Researcher: The target is the translationally-controlled tumor protein like protein from Tritrichomonadida: MRLYECPFTNDELISDAYPHKLREDIGCLEFESRYVEKLADEEDPNSKYQVLDIVENFGLQEFEMKKAAFMGWVKSYMPKRKGQLEQNNPSIVADFMKDAKAFATYIATNWSNISVYMGKSGDPDSMLLFAEERDGKTYFLLLEKGADNFKC

The starting minibinder is: GKKEDIRLRKRFAKKSIIELEVMIFVNTRKFDALSEILGKFPDSGLYKDVARTKEKVQNVLRLLYQELHAKKRAQ

Structure prediction before any mutation:
């Protein structure tokens, strides 16, 4: 199983245990999320609630972000990650920059269908996940080279 | 903790979509203000109290968004 996390906060964001594919044209991994039913109170069968499995399992936190704030995040996060990659994994820097541009363009173009999530730290400047509503399903989009990953 | 989440979910389940959107709007501004205070006054004697309040607002927002999505899906 591969775990993806923010390289700056160490927030655990998502894993490849969910149905996923690589969208190579925009450099992102796309993970399918499903609503699951849970009991808020194990002793009360009427305490049912619905939550996206990825959101619940990784403690992801939705927050309000305007499109202009997203563009600000791109201008701040991508150079910071580039600098880190130049030191730690320089062979992928060119691909990262190409992917980051394509990904940011896709998210901005599809903004009306995007909800923004941050990890457990609650840091809006960290690596973010973008949930796209498409065809009655919710897909979590992760810029692949924007996050660290480990086999665990 | 868990008992507080149960109470909040029951309260939010009774709210309309518009009421939930208003509550998200208000709590988002509270979250932003608390974050600014922590950044501006890191050495205040109130830092831990402000951080704890921010965590509570963060949890309220999490539950509000979950309920908002549930109501929109039910439409």
């Amino acid at each position: 199983m591969r775990l993806y996390e923010c390289p700056f906060t160490n927030d655990e964001l998502i894993s490849d245990a969910y149905p996923h594919k690589l969208r190579e044209d925009i450099g992102c991994l796309e993970f399918e999320s499903r609503y699951v039913e849970k009991l808020a109170d194990e002793e009360d069968p009427n305490s049912k609630y619905q939550v996206l499995d990825i959101v619940e399992n990784f403690g992801l936190q939705e927050f309000e972000m305007k499109k202009a704030a997203f563009m600000g995040w791109v201008k701040s996060y991508m150079p910071k990650r580039k600098g880190q990659l130049e030191q730690n994994n320089p062979s992928i820097v060119a691909d990262f920059m190409k992917d980051a541009k394509a990904f940011a363009t896709y998210i901005a173009t599809n903004w009306s269908n995007i909800s923004v999530y941050m990890g457990k730290s609650g840091d809006p400047d960290s690596m973010l996940l973008f949930a796209e509503e498409r065809d009655g399903k919710t897909y979590f989009l992760l810029l692949e080279k924007g996050a660290d990953n480990f086999k665990c | 903790g868990k008992k507080e989440d149960i109470r909040l979910r029951k309260r939010f389940a009774k709210k309309s979509i518009i009421e939930l959107e208003v509550m998200i709007f208000v709590n988002t501004r509270k979250f932003d203000a608390l974050s600014e205070i922590l950044g501006k006054f890191p050495d205040s004697g109130l830092y831990k109290d402000v951080a704890r309040t921010k965590e509570k607002v963060q949890n309220v927002l999490r539950l509000l968004y979950q309920e908002l999505h549930a109501k929109k899906r039910a439409q």

Modeller: All structures and binding effects here are computed by a model, not measured.

Researcher: What does K10I+R29I+R73N do? On helix 1, K10 grazes the target's D44. On helix 2, R29 forms a salt bridge with its E64, and on helix 3, R73 rests against its Y35.

Modeller: Computed binding goes down sharply, and no reliable pose emerges. Removing three positive charges may cost attraction to this acidic surface, though no single mutation can be blamed.

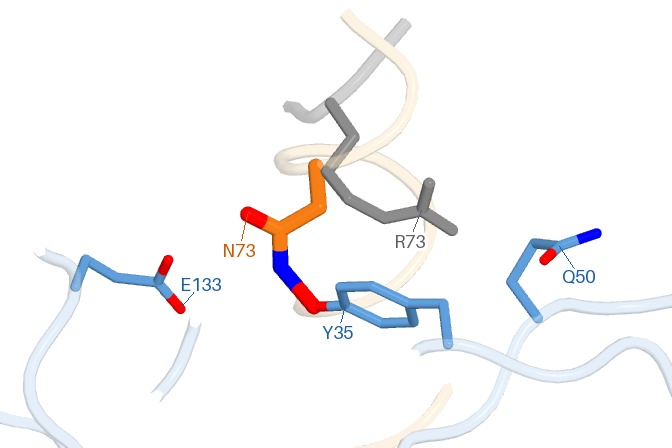
R73N near the target's Y35, Q50 and E133, with the old side chain gray, the new one orange and target residues blue. In every panel, a dashed line is a polar contact in that particular model; the description keeps to bonds found in a majority of the models.

Researcher: And R9L+F31M? R9, on helix 1, lies against the target's Y49, while F31, on helix 2, brushes its M118 and G122.

Modeller: The pair is predicted to weaken binding greatly, leaving the placement uncertain. Leucine lacks arginine's reach and charge, and methionine has no ring; either could matter.

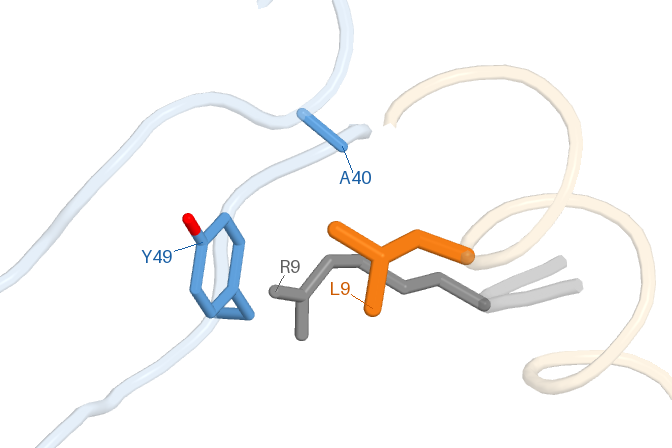
R9L beside the target's A40 and Y49.

Researcher: What about Q58N+Q66L on helix 3? Q58 touches and hydrogen-bonds to the target's Q61, and Q66 contacts its V51.

Modeller: This mutant is far inferior by the score and has no dependable pose. A shorter amide or the loss of a polar group could be responsible.

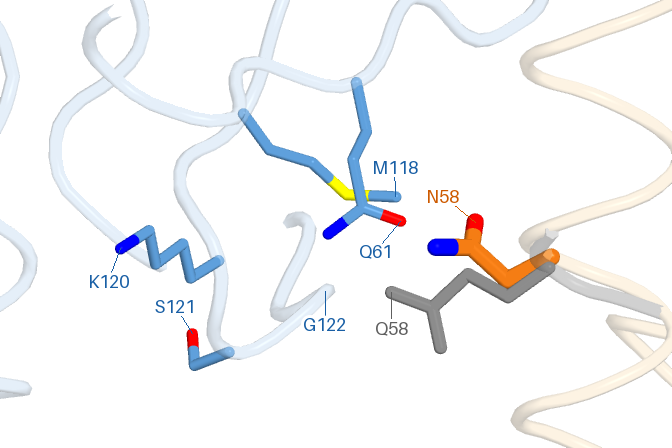
Q58N laid onto the earlier design's pose, with the target's Q61, M118, K120, S121 and G122.

Researcher: T28, on helix 2, only skims the target's E64. How does T28D fare?

Modeller: It is expected to hurt badly, and the binder finds no convincing position. The new carboxylate probably repels that glutamate.

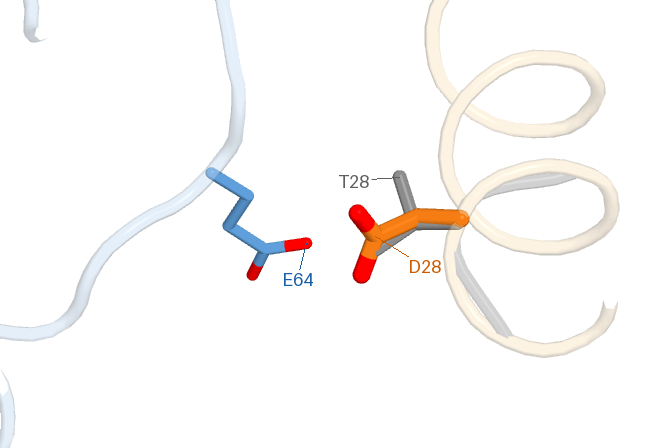
T28D laid onto the earlier design's pose, beside the target's E64.

Researcher: Y65, on helix 3, sits against the target's E62 and F63 and hydrogen-bonds to the backbone of its E64. What happens with Y65F?

Modeller: It is predicted to strengthen binding and becomes the current lead. F65 lies along all three loop residues, and the binder's F31 gains contact with the target's P124. The hydrogen bond goes, as does the salt bridge from the binder's R29. The ring may simply settle better without a hydroxyl to accommodate.

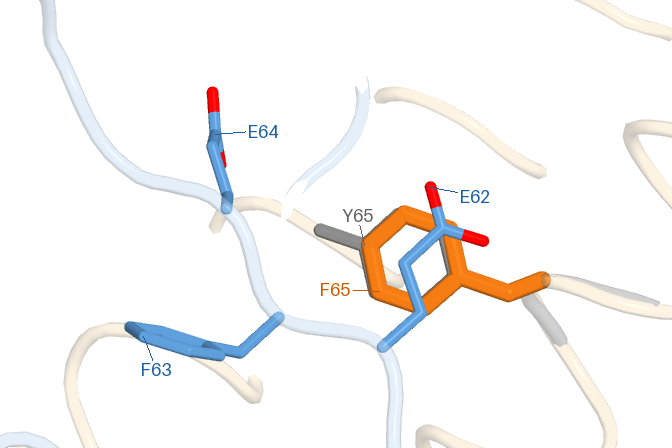
Y65F against the target's E62, F63 and E64.

Researcher: Then R9W+F65M? The binder's R9 leans on the target's Y49, and F65 covers that E62–E64 loop.

Modeller: Computed binding falls steeply, with no trustworthy pose. Tryptophan may be too bulky, or methionine too flexible to replace a flat ring; the effects can't be separated.

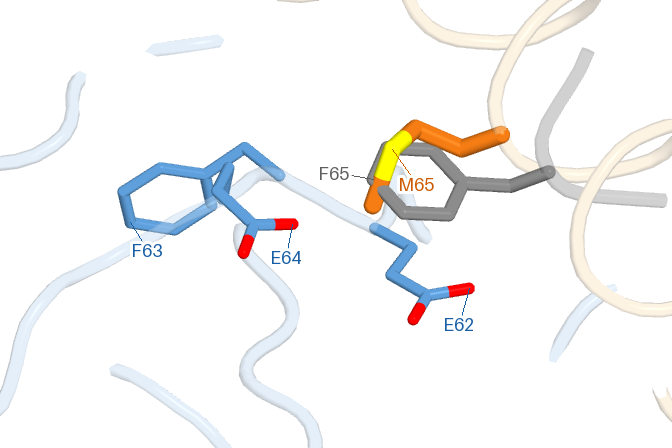
F65M with the target's E62, F63 and E64.

Researcher: How about D32E+T53S+L63I? D32 is on the binder's helix 2, the others are on helix 3, and none touches the target consistently.

Modeller: The combination is superior by the score and is carried forward as the current lead. The new residues make no lasting target contact either, so the contacts don't explain the gain.

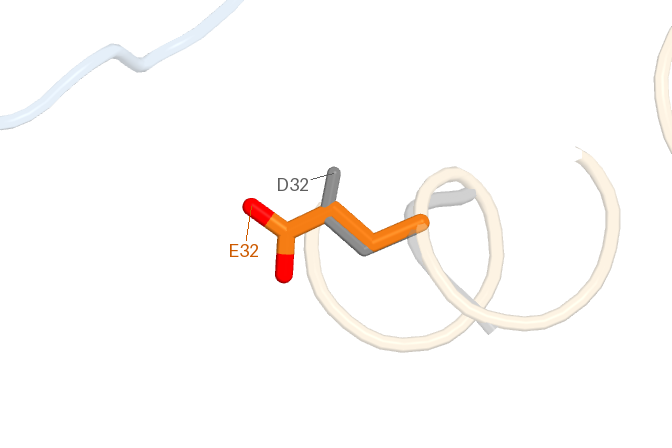
D32E, with no target residue close enough to draw.

Researcher: And K2I+I6M+Q58N? On helix 1, K2 forms a salt bridge with the target's E42, and I6 nestles against its A40 and D41. Q58 hydrogen-bonds to its Q61.

Modeller: This is predicted to be deleterious. I2 merely grazes the target's A40 and D41, while M6 keeps both and adds S47. N58 still bonds to the target's Q61, but the binder's H69 stops packing against its E62. The missing salt bridge is a plausible cause, though it isn't isolated.

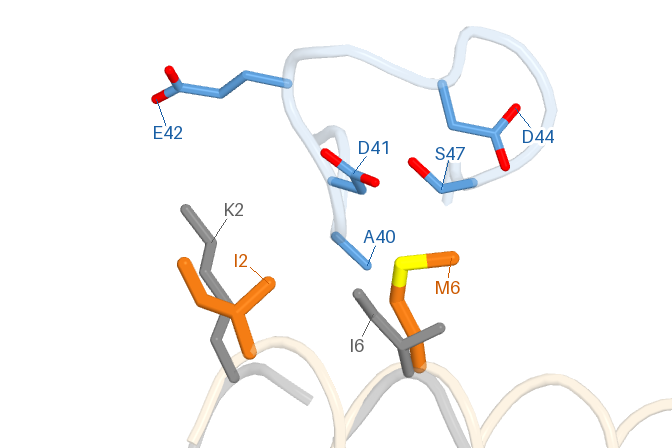
I6M and K2I near the target's A40, D41, E42, D44 and S47.

Researcher: In the current lead, H69 on helix 3 touches and hydrogen-bonds to the target's E62. What does H69A do?

Modeller: It is predicted to be neutral, so the current lead stays. Alanine makes no persistent contact and the binder adopts a different pose, which may compensate for the lost bond.

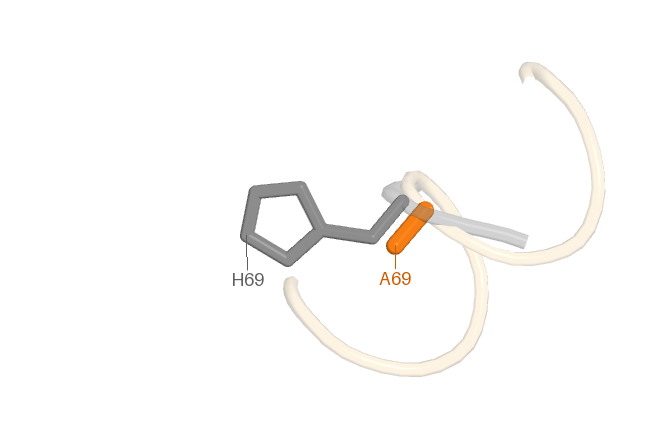
H69A, with the old binder laid onto the new pose and no target residue close enough to draw.

Researcher: What of R9Q+F25Y+F65Y? R9 contacts the target's Y49, F25 on helix 2 brushes its E64, and F65 lines its E62–E64 loop.

Modeller: Computed binding goes down a long way. Q9 meets the target's A40 instead of Y49, which the binder's Q66 now contacts, and Y25 stays marginal. Y65 regains its backbone bond but loses the target's F63, and H69 no longer packs against its E62. This fits the earlier preference for phenylalanine, although the other mutations may contribute.

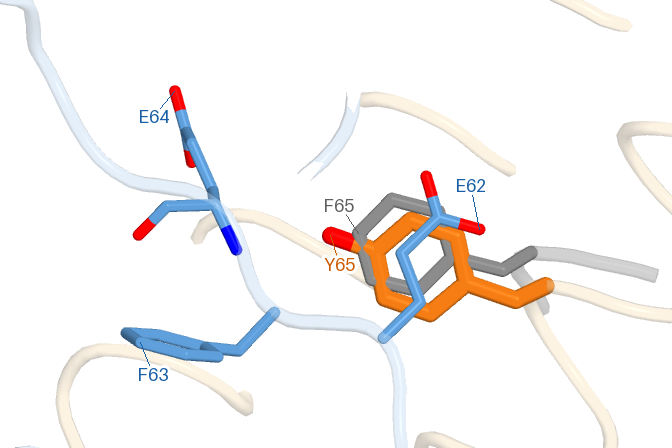
F65Y beside the target's E62, F63 and E64.

Researcher: And I6P+F65W+Q66S? I6 rests on the target's A40 and D41, F65 on its E62–E64 loop, and Q66 lightly touches its Y49 and V51.

Modeller: The mutant is expected to hurt considerably. The pose shifts, P6 only skims the target's D41, and S66 has no stable contact. W65 loses the target's F63, and H69 loses its packing on E62. Proline may distort helix 1, and tryptophan may be too large for the loop.

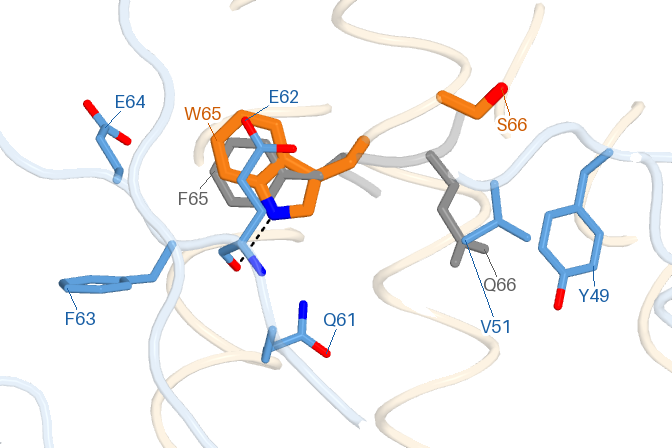
F65W and Q66S with the target's Y49, V51, Q61, E62, F63 and E64.

Researcher: What about T28N+S35V on helix 2? T28 grazes the target's E64, and S35 has no regular partner.

Modeller: The pair is predicted to be beneficial and becomes the current lead. N28 lies against the target's E64 and hydrogen-bonds to its backbone, while V35 meets its P124. The binder's F31 gains the target's F63, and K54 on helix 3 bonds to the backbone of its S121 and contacts G122. A neutral amide and a small hydrophobic group seem to suit these loops, though their shares are unknown.

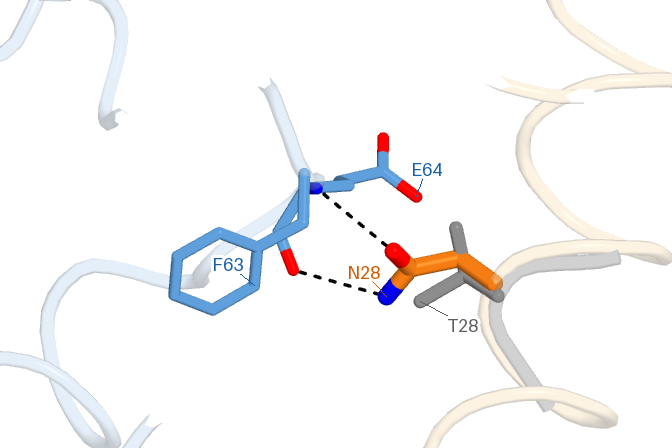
T28N next to the target's F63 and E64.

Researcher: Then N28D+F31W? N28 has that backbone bond to the target's E64, and F31 sits among its F63, M118 and P124.

Modeller: They are predicted to weaken binding substantially. D28 still touches the target's E64 but loses the bond, while W31 keeps the same partners. The binder's Q58 now bonds to the target's Q61 through backbone instead. Aspartate is the likelier culprit: its side chain can't donate that bond, and it was already deleterious alone.

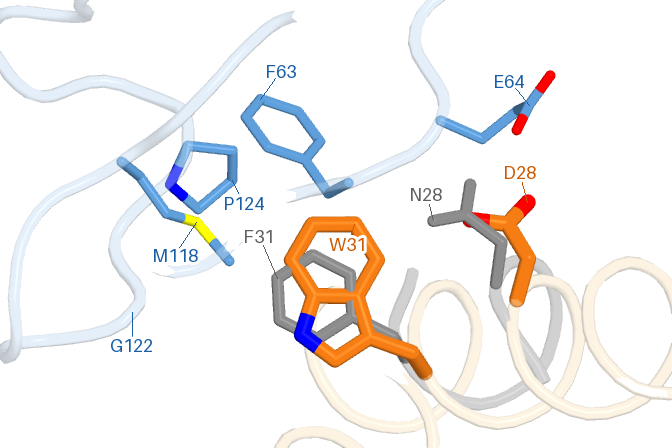
F31W and N28D with the target's F63, E64, M118, G122 and P124.

Researcher: What does R9E do alone, given that R9 lies against the target's Y49?

Modeller: It is much inferior by the score. E9 only brushes the target's A40, S47 and Y49. The binder's Q66 picks up that tyrosine, while H69 stops packing on the target's E62. Arginine probably suits both the aromatic ring and the acidic loop nearby, consistent with every mutant that replaces it faring poorly.

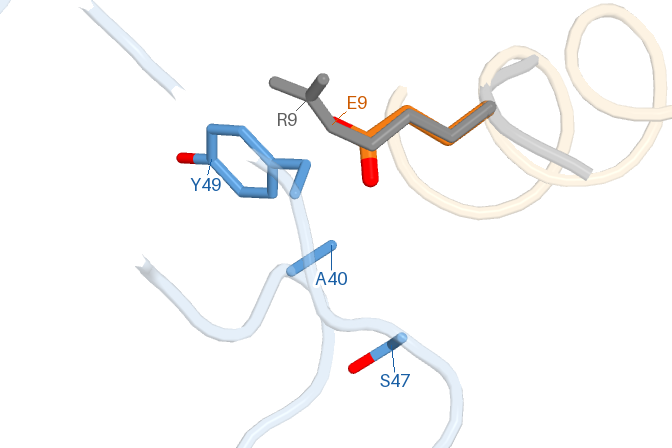
R9E near the target's A40, S47 and Y49.

Researcher: And F65K, where the binder's ring spans the target's E62, F63 and E64?

Modeller: Computed binding drops heavily, and no credible pose remains. Despite the flanking glutamates, this spot appears to need a flat hydrophobic surface more than a positive charge.

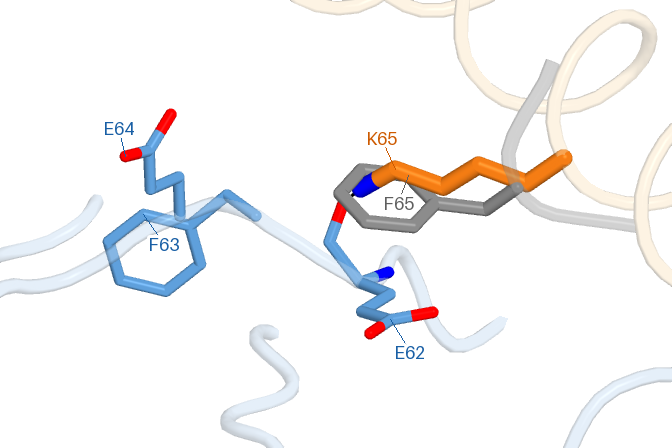
F65K with the target's E62, F63 and E64.

Researcher: V50, on helix 3, has no steady contact with the target. How does V50I compare?

Modeller: Computed binding is essentially unchanged, and the current lead stays. I50 also makes no lasting contact. The binder's K54 loses its packing on the target's G122, apparently at little cost.

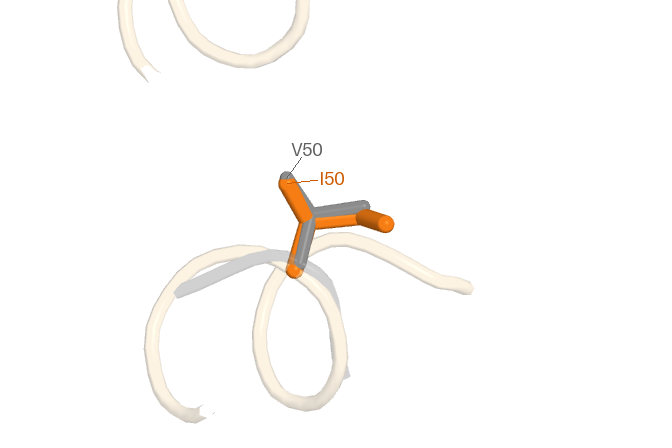
V50I, with no target residue close enough to draw.

Researcher: Which design is best overall?

Modeller: The one carrying T28N+D32E+S35V+T53S+L63I+Y65F, which is far superior to the start by the score and has a confidently predicted interface: GKKEDIRLRKRFAKKSIIELEVMIFVNNRKFEALVEILGKFPDSGLYKDVARSKEKVQNVLRILFQELHAKKRAQ

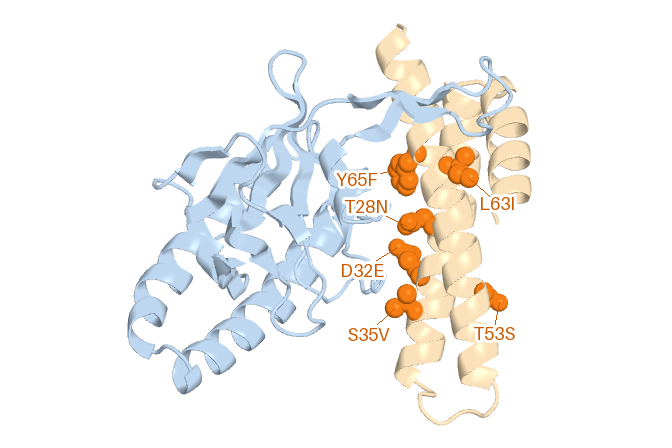
The whole final complex, with the target pale blue, the binder pale orange and side chains that differ from the start as orange spheres.

Researcher: What does this target want from a binder?

Modeller: The predictions favor phenylalanine at binder position 65, along the target's E62–E64 loop, and arginine at 9, against its Y49. They also favor a neutral hydrogen-bond donor at 28 for the target's E64 backbone, together with hydrophobic residues nearby: F31 against the target's F63, M118 and P124, and V35 against its P124.

Around these, the binder's I6 contacts the target's A40 and D41, K54 bonds to the backbone of its S121 and G122, Q58 bonds to its Q61, and R73 meets its Y35 and Q50. None of those is tested singly. H69 bonds to the target's E62 but appears replaceable.

The predictions argue against acidic residues at binder positions 9 and 28, and against lysine or tyrosine at 65. Less certainly, they discourage proline in helix 1 and removing positive charges that face the target's acidic loops.